The target is a DUF371 domain-containing protein from the TACK group of archaea, and the binder is a 71-residue helical minibinder.

Target sequence: MIVYEEVEAHGHPNIQAKHRTTIEITKDEEVTLRGDCIIGVKANKSVYDLSDSFKNSLKTDYSILVIVLETNNYREIILAQGSCNLVLGDNRRIIIRKSNYIEPATIGIKANKAAHDLDRKLVKELKDPGTILKIKLYVINSLELDKLVEFYT

Starting binder sequence: MKKEVNVAKKILSPEFRKEKGWSESDSVVLAILYLKFLKKEYPDNEEVQDIIDYLKDNHPDKIKEYADELL

Predicted complex (target, then binder):
């Protein structure tokens, strides 16, 4: 079973995407230079806004979270894991982490990429406030995973 | 179960990477995460274990990082 969510966010001139362990998408409109994990602002959804089916699928230790980031010209794929310990309660943010640390905004742990791992050309587009960042989220936790190889085509 | 084993093998194939635009690194991580699931669901399956053993031999750092319970 593959469960899907789509989030839209926007670029911002202060996006640096240099954080070594974290990616954050936020509903907030402002980014300071200290917010080096933020890759999108003015998001149309936080964790709170994700469907119950999506959240329930993530709350298993065997779930795979596939994150596809798309800007005008670039695409990045990030892989992370769900957990039965996820809280999924934050109403402002969405966070993905390389570590196994969980807070209410965390939707994925043990990720293979954080903000600093993103293609710098994609990050450059994210510095433009006019850029739309599409964030496509797929949770995979069923034996019928033949759809896994087709989820981005 | 043959379907699931074939999916894992396809994910690890050069054809998948070329067709879908995935790096080898990302495809290997995806396969490892899928094999964690397959090993839980089919703990005695020899074909699943064969793929795990291949990955342990060829990508030991990624197995340790993403699925050390398979070691």
């Amino acid at each position: 079973m593959i469960v899907y969510e789509e989030v839209e966010a926007h670029g911002h001139p202060n996006i640096q995407a240099k954080h070594r362990t974290t990616i954050e998408i936020t509903k907030d409109e402002e980014v300071t230079l200290r917010g080096d994990c933020i890759i999108g602002v003015k998001a149309n959804k936080s964790v709170y806004d994700l469907s119950d089916s999506f959240k329930n699928s993530l709350k298993t230790d065997y779930s795979i979270l596939v994150i596809v980031l798309e800007t005008n010209n670039y695409r990045e794929i990030i892989l992370a894991q769900g957990s039965c310990n996820l809280v999924l309660g934050d109403n402002r943010r969405i966070i993905i982490r390389k570590s196994n640390y969980i807070e209410p905004a965390t939707i994925g742990i043990k990720a293979n990429k954080a903000a600093h791992d993103l293609d710098r050309k994609l990050v450059k587009e994210l510095k433009d406030p006019g850029t739309i960042l599409k964030i496509k989220l797929y949770v995979i936790n069923s034996l019928e995973l033949d759809k896994l190889v087709e989820f981005y085509t | 179960m043959k379907k699931e084993v074939n999916v894992a093998k396809k994910i690890l194939s050069p054809e998948f990477r070329k067709e879908k635009g995935w790096s080898e690194s990302d495809s290997v991580v995806l396969a490892i995460l899928y094999l964690k699931f397959l090993k839980k669901e089919y703990p005695d399956n020899e074909e699943v274990q064969d793929i795990i053993d291949y990955l342990k031999d060829n990508h030991p750092d990624k197995i340790k990082e993403y699925a050390d319970e398979l070691l």

The site on the target spans a strand surface (Ile64, Ile77, Leu79, Ala80, Gln81), a helix (Leu145, Asp146, Leu148, Val149) and loops carrying Tyr62, Lys110 to Lys113, Ser142 and Leu143. All structures and binding outcomes here are computed, and none is measured. The starting design is the first running best.

## Variant 1

Q: Does Asp26Thr + Lys40Glu compromise predicted binding relative to the running best?

A: Yes, it is predicted to. Binder Asp26 forms a hydrogen bond with target Asn112 and a salt bridge with Lys113, while binder Lys40 rests on target Tyr62. The variant docks differently, with Thr26 against target Ser142 and Glu40 paired with target Arg75. Removing one charge and reversing another may unsettle the original arrangement, though their effects cannot be separated.

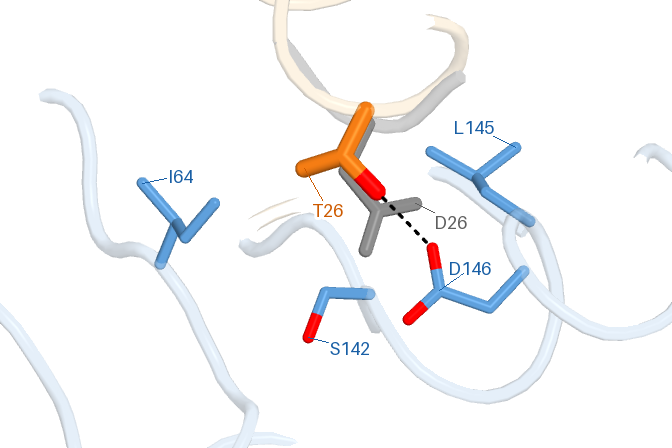
Asp26Thr is shown with the old binder laid onto the new pose, the old side chain gray, the new one orange, and target Ile64, Ser142, Leu145 and Asp146 blue. Dashes in these pictures mark polar contacts in a single prediction; the text counts only contacts that most of the models share.

## Variant 2

Q: Is modelled binding enhanced by Leu33Phe + Leu38Ile?

A: No, it is essentially unaltered in the model, and neither mutation is kept. Leu33, in the binder's third helix, touches target Ile64 and Gln81. In a changed pose, Phe33 meets target Val66 and Tyr138, perhaps trading one patch for a comparable one. Binder position 38 makes no lasting target contact in either form.

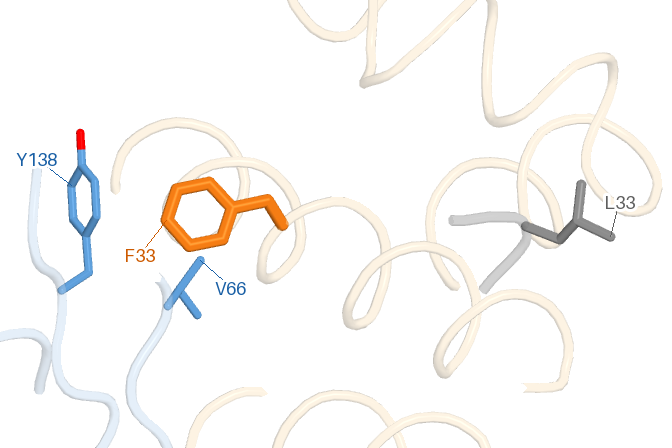
Leu33Phe appears beside target Val66 and Tyr138, with the old binder laid onto the new pose.

## Variant 3

Q: With Lys20Gln + Leu30Val, is predicted binding tightened or loosened?

A: Greatly loosened, by the look of the model. Binder Lys20 hydrogen-bonds with target Arg75, Val149 and Tyr152, and binder Leu30 lies against target Leu79. The variant cannot be placed reliably. Both replacements are shorter and may fail to reach their partners.

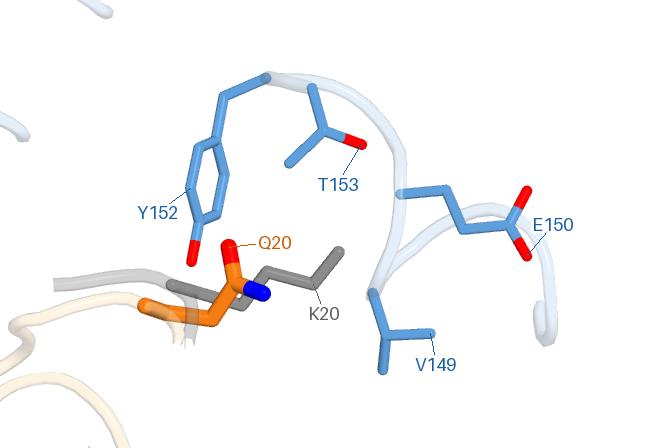
Lys20Gln is overlaid on the earlier pose near target Val149, Tyr152 and Thr153.

## Variant 4

Q: Any predicted binding penalty from Tyr66Trp?

A: Yes, a large one is predicted. Tyr66, in the binder's fifth helix, leans on target Asn112, and with tryptophan no dependable pose emerges. The bulkier ring, which also lacks tyrosine's hydroxyl, may fit poorly against this loop.

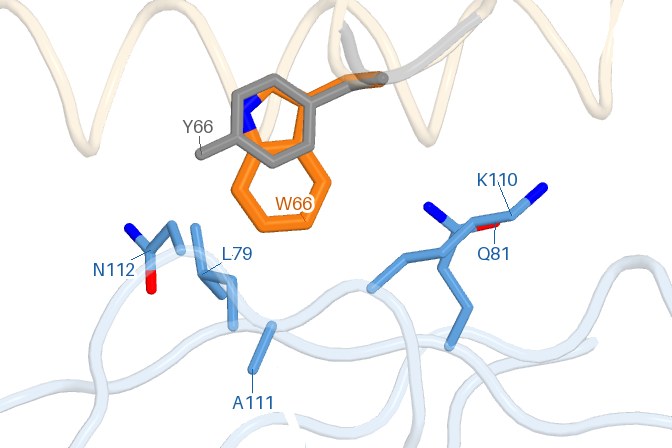
Tyr66Trp is overlaid on the earlier pose beside target Lys110, Ala111 and Asn112.

## Variant 5

Q: Does the model class Lys36Gly as affinity-enhancing, affinity-reducing or neutral?

A: Strongly affinity-reducing, as modelled. Binder Lys36 hydrogen-bonds to target Gln81, whereas the variant's docking is uncertain. Glycine removes the side chain and may also weaken the third helix, which presents several other interface residues.

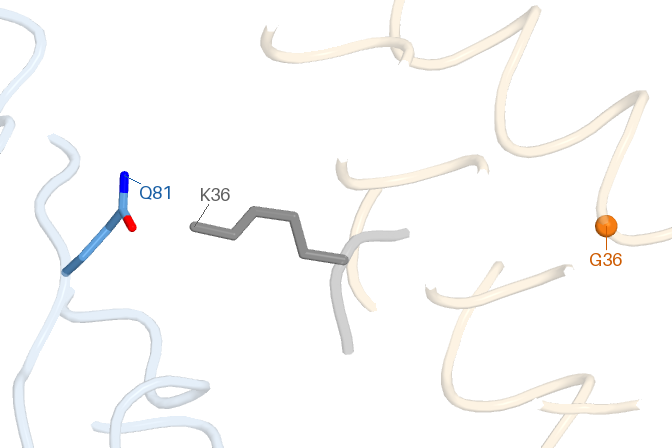
Lys36Gly is overlaid on the earlier pose next to target Gln81.

## Variant 6

Q: After Phe16Gln + Lys40Pro, is the binder expected to bind more or less avidly?

A: Far less avidly, the prediction suggests. Binder Phe16 covers target Val149 and binder Lys40 meets target Tyr62, but the variant has no trustworthy placement. Glutamine is a poor partner for valine, and proline disrupts helices, so either mutation could be responsible.

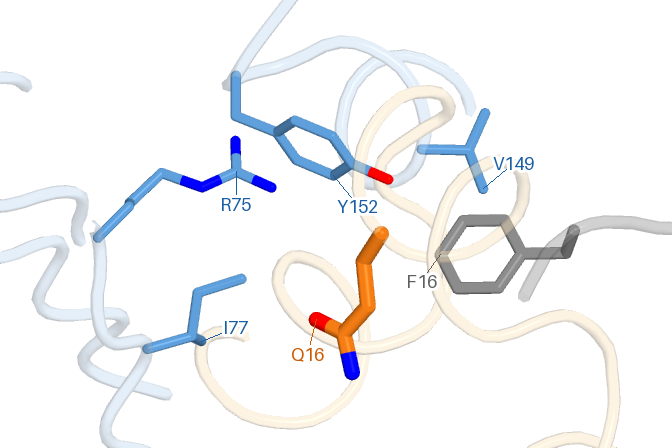
Phe16Gln is overlaid on the earlier pose among target Arg75, Ile77, Val149 and Tyr152.

## Variant 7

Q: Does Asp26Asn + Leu33Phe compromise predicted binding relative to the running best?

A: No, it is a predicted improvement, and both mutations enter the running best. Binder Asn26 gives up the salt bridge to target Lys113, keeps the hydrogen bond to Asn112 and now touches Leu79. Binder Phe33 retains leucine's contacts with target Ile64 and Gln81 and extends over Leu79 and Ala80.

Elsewhere, binder Val29 reaches target Asn112, and binder Glu65 gains a backbone hydrogen bond to target Lys110. Binder Lys20 and Leu30 release target Arg75 and Leu79, respectively. The broad ring plausibly covers the strands better, but Leu33Phe brings no gain alongside Leu38Ile, so the credit here belongs to the pair.

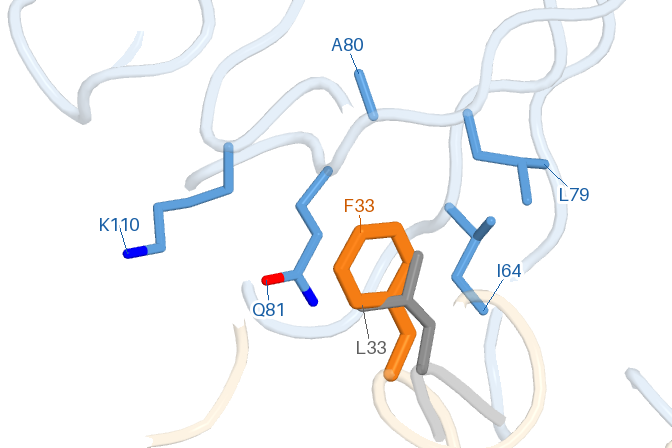
Leu33Phe is shown with target Ile64, Leu79, Ala80 and Gln81.

## Variant 8

Q: Is modelled binding enhanced by Lys3Leu + Lys36Glu?

A: No, it is sharply diminished in the model. Binder Lys3 forms a salt bridge with target Asp146, and binder Lys36 hydrogen-bonds to target Gln81. No reliable pose is found for the variant. Leucine cannot pair with a charge and glutamate cannot donate lysine's hydrogen bond, so both changes may contribute.

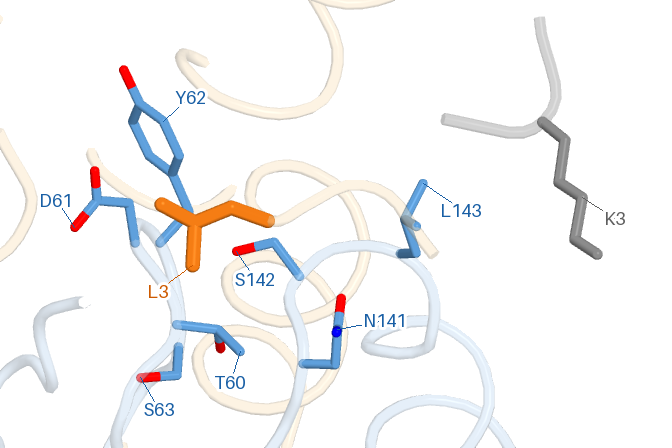
Lys3Leu is overlaid on the earlier pose, with target Tyr62, Ser142 and Leu143 drawn.

## Variant 9

Q: With Phe37Val, is predicted binding tightened or loosened?

A: Much loosened, according to the model. Binder Phe37 nestles against target Tyr62, Ser142 and Leu143, while valine reaches Tyr62 and Ser142. A small, branched side chain probably fills this space less well than an aromatic ring, and it is also less suited to a helix.

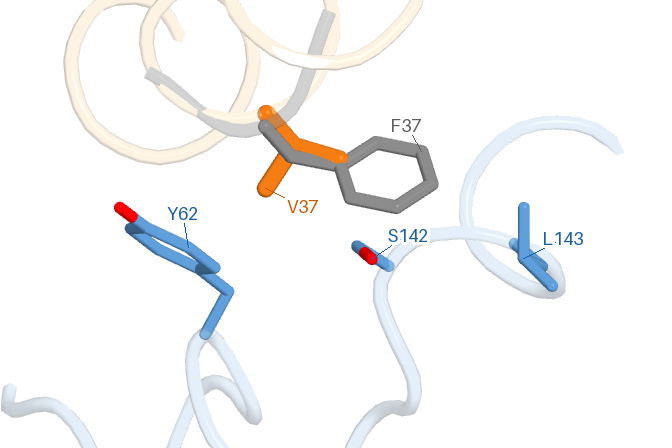
Phe37Val is shown with target Tyr62, Ser142 and Leu143.

## Variant 10

Q: Any predicted binding penalty from Leu30Gln?

A: Yes, the computed penalty is heavy. In the running best, binder Leu30 bridges target Ile64 on a strand and Leu145 on the helix. The variant's placement is unresolved. A polar amide is probably costly to bury between these hydrophobic side chains.

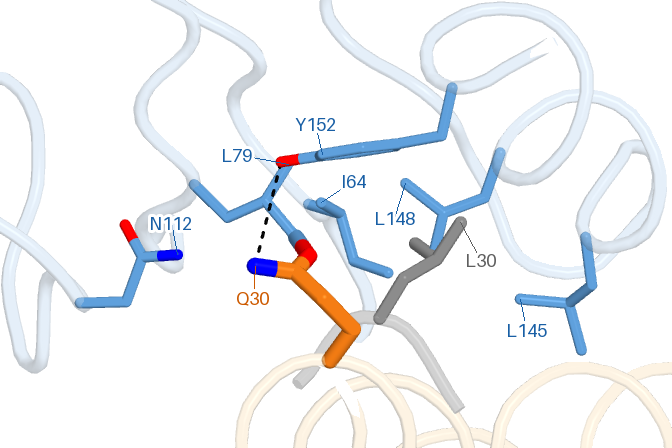
Leu30Gln is shown among target Ile64, Leu79, Leu145 and Leu148.

## Variant 11

Q: Does the model class Asn26Gln + Leu30Asp + Lys36Arg + Phe37Ala as affinity-enhancing, affinity-reducing or neutral?

A: Affinity-reducing, by a wide predicted margin. The replaced residues engage the target all along the third helix: Asn26 at target Leu79 and Asn112, Leu30 at Ile64 and Leu145, Lys36 at Gln81, and Phe37 at Tyr62, Ser142 and Leu143. No convincing pose remains. Earlier single mutations make the charge at 30 and the missing ring at 37 likely causes, though neither is isolated here.

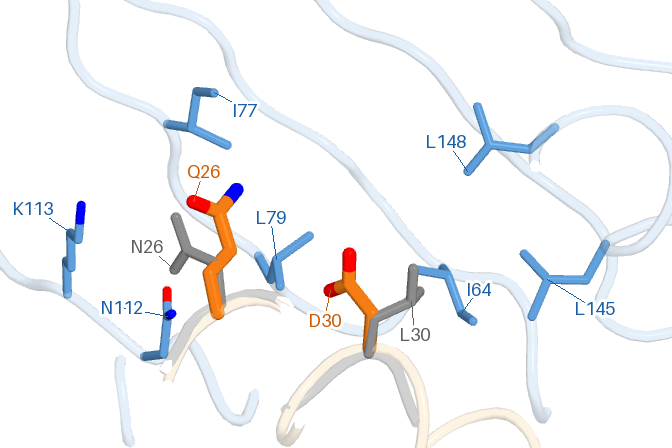
Leu30Asp + Asn26Gln is overlaid on the earlier pose near target Ile64, Leu79, Asn112 and Leu145.

## Variant 12

Q: After Val7Ile + Trp22Phe + Phe37Tyr + Leu71Gln, is the binder expected to bind more or less avidly?

A: More avidly, the model suggests, and all four join the running best. Binder Ile7 keeps valine's contacts with target Leu145 and Asp146. Phe22, in a binder loop, stays on target Ile77 and Leu79 but loses tryptophan's reach to Val66. Binder Tyr37 holds target Tyr62 and Ser142 without Leu143, binder Leu30 leaves target Leu145, and position 71 remains without a stable contact.

These contacts do not explain the gain. However, both valine and tyrosine at 37 lose target Leu143, with opposite outcomes, which suggests that the ring matters more than that particular contact.

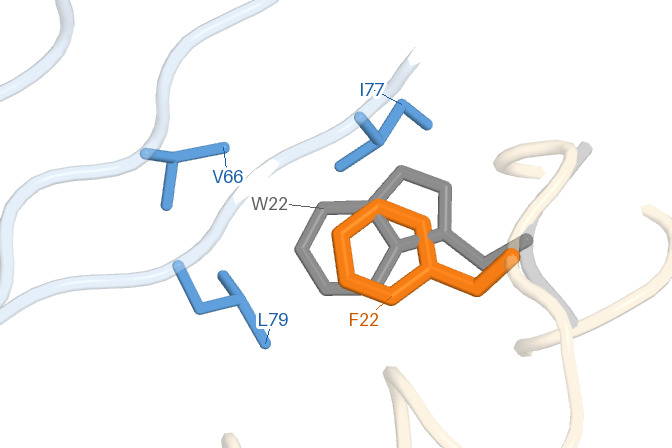
Trp22Phe is shown with target Val66, Ile77 and Leu79.

## Variant 13

Q: Does Phe33Gln compromise predicted binding relative to the running best?

A: Yes, severely, in the prediction. Binder Phe33 spreads across target Ile64, Leu79, Ala80 and Gln81, and with glutamine the docking becomes uncertain. This largely nonpolar strand surface appears to need a hydrophobic cover.

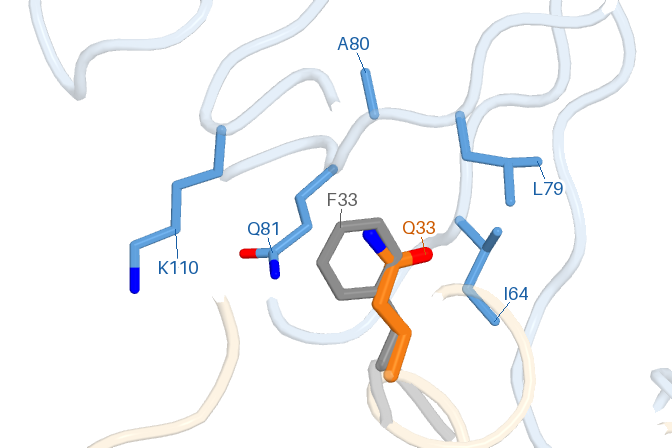
Phe33Gln is shown against target Ile64, Leu79, Ala80 and Gln81.

## Variant 14

Q: Is modelled binding enhanced by Val5Ile + Phe33Leu?

A: No, the model finds it diminished. Binder Leu33 still touches target Ile64 and Gln81 but gives up the ring's contacts with Leu79 and Ala80. Binder position 5 has no persistent target contact before or after, so reduced coverage at 33 is the likelier cause.

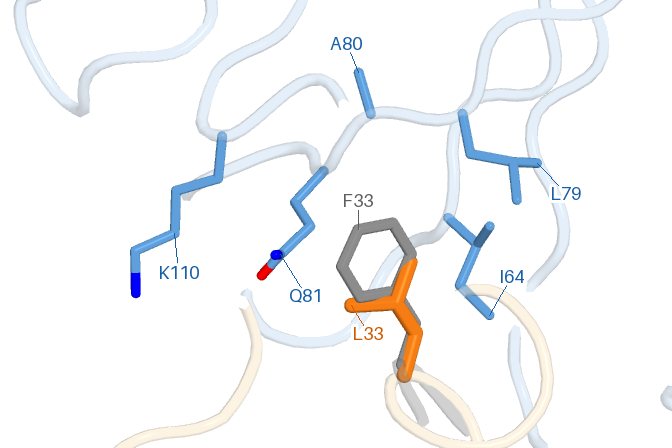
Phe33Leu is shown beside target Ile64, Leu79, Ala80 and Gln81.

## Variant 15

Q: With Lys20Arg, is predicted binding tightened or loosened?

A: Loosened, by the look of the prediction. Lys20, in the binder's second helix, now hydrogen-bonds to the backbone of target Leu148 and lies along Tyr152. Arginine preserves the bond but rests on target Val149 instead. Since the charge is unchanged, its wider tip may simply fit less well.

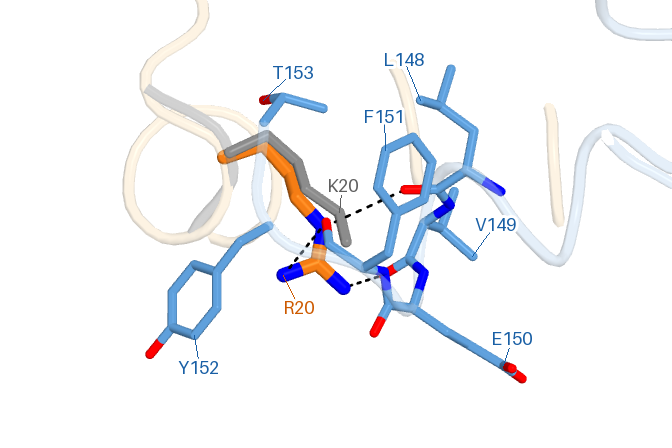
Lys20Arg is shown with target Leu148, Val149 and Tyr152.

## Variant 16

Q: Any predicted binding penalty from Lys10Arg?

A: None; it is a predicted bonus, and Arg10 joins the running best. Both side chains touch target Val149 from the binder's first helix, so the local contact does not explain the gain. Farther away, binder Leu30 regains target Leu145, and binder Asn26 leaves target Leu79. Binder Tyr66 moves from target Asn112 to Lys110, touching it and hydrogen-bonding to its backbone. The whole binder may be seated a little differently.

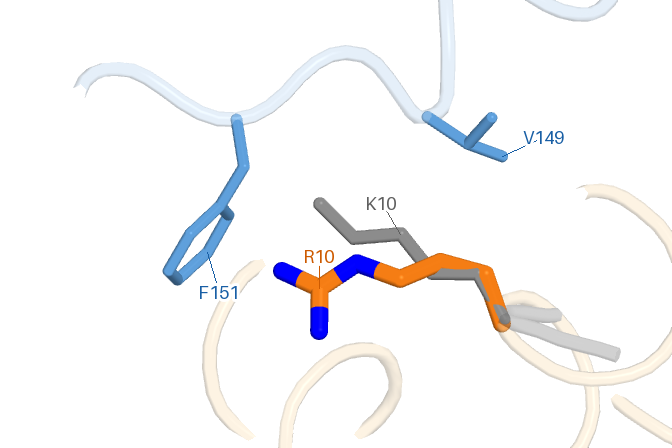
Lys10Arg is shown with target Val149 and Phe151.

## Variant 17

Q: Does the model class Glu19Asn + Lys20Leu as affinity-enhancing, affinity-reducing or neutral?

A: Strongly affinity-reducing, as computed. Binder Glu19 has no regular target partner, whereas Asn19 touches target Tyr152 and bonds to its backbone. Binder position 20 shifts from target Leu148 to Tyr152. Other contacts appear too, including binder Phe16 with target Thr153, but binder Tyr66 loses its hydrogen bond to target Lys110, and binder Glu69 stops packing there. Gains at one edge may come at the expense of the other, and either mutation could be the cause.

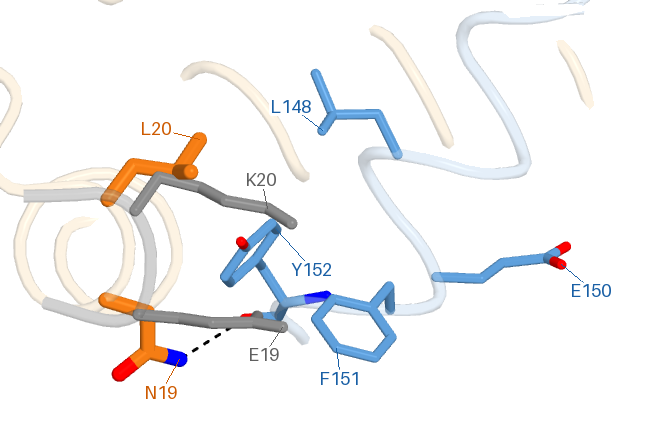
Glu19Asn + Lys20Leu is shown with target Leu148, Glu150, Phe151 and Tyr152.

## The resulting design

Variant 16 is the overall best and is predicted to bind far better than the start. It carries Val7Ile + Lys10Arg + Trp22Phe + Asp26Asn + Leu33Phe + Phe37Tyr + Leu71Gln.

Final binder sequence: MKKEVNIAKRILSPEFRKEKGFSESNSVVLAIFYLKYLKKEYPDNEEVQDIIDYLKDNHPDKIKEYADELQ

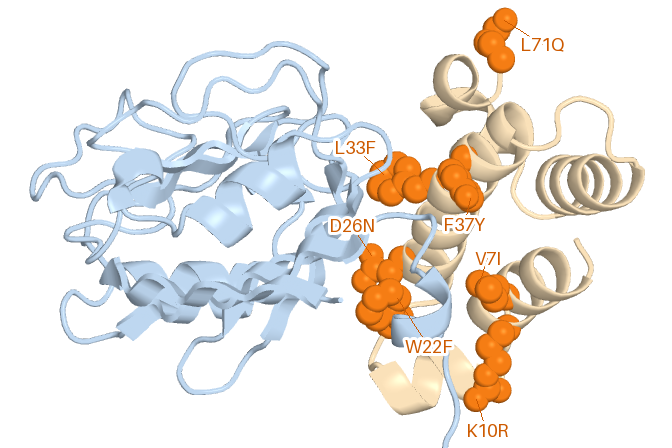
The final complex shows the target in pale blue and the binder in pale orange, with side chains that differ from the start as orange spheres.

## What this target wants

The predictions favor a hydrophobic face on the binder's third helix: leucine at 30 between target Ile64 and Leu145, phenylalanine at 33 across the strands, and an aromatic ring at 37 against target Tyr62. Binder Phe22 extends this cover to target Ile77 and Leu79, while binder Ile7, Ile11 and Phe16 line the target helix.

Around that core, they favor arginine at binder position 10, lysine at 20 and 36, and tyrosine at 66 beside target Lys110. Binder Lys3 pairs with target Asp146, and binder Asn26 hydrogen-bonds to target Asn112 and the Ile77 backbone, although neither position is tested alone.

The predictions argue against polar side chains at binder positions 30 and 33, a small one at 37, glycine at 36 and tryptophan at 66. They also disfavor every variant tried that replaces Lys20, even the one that keeps its charge.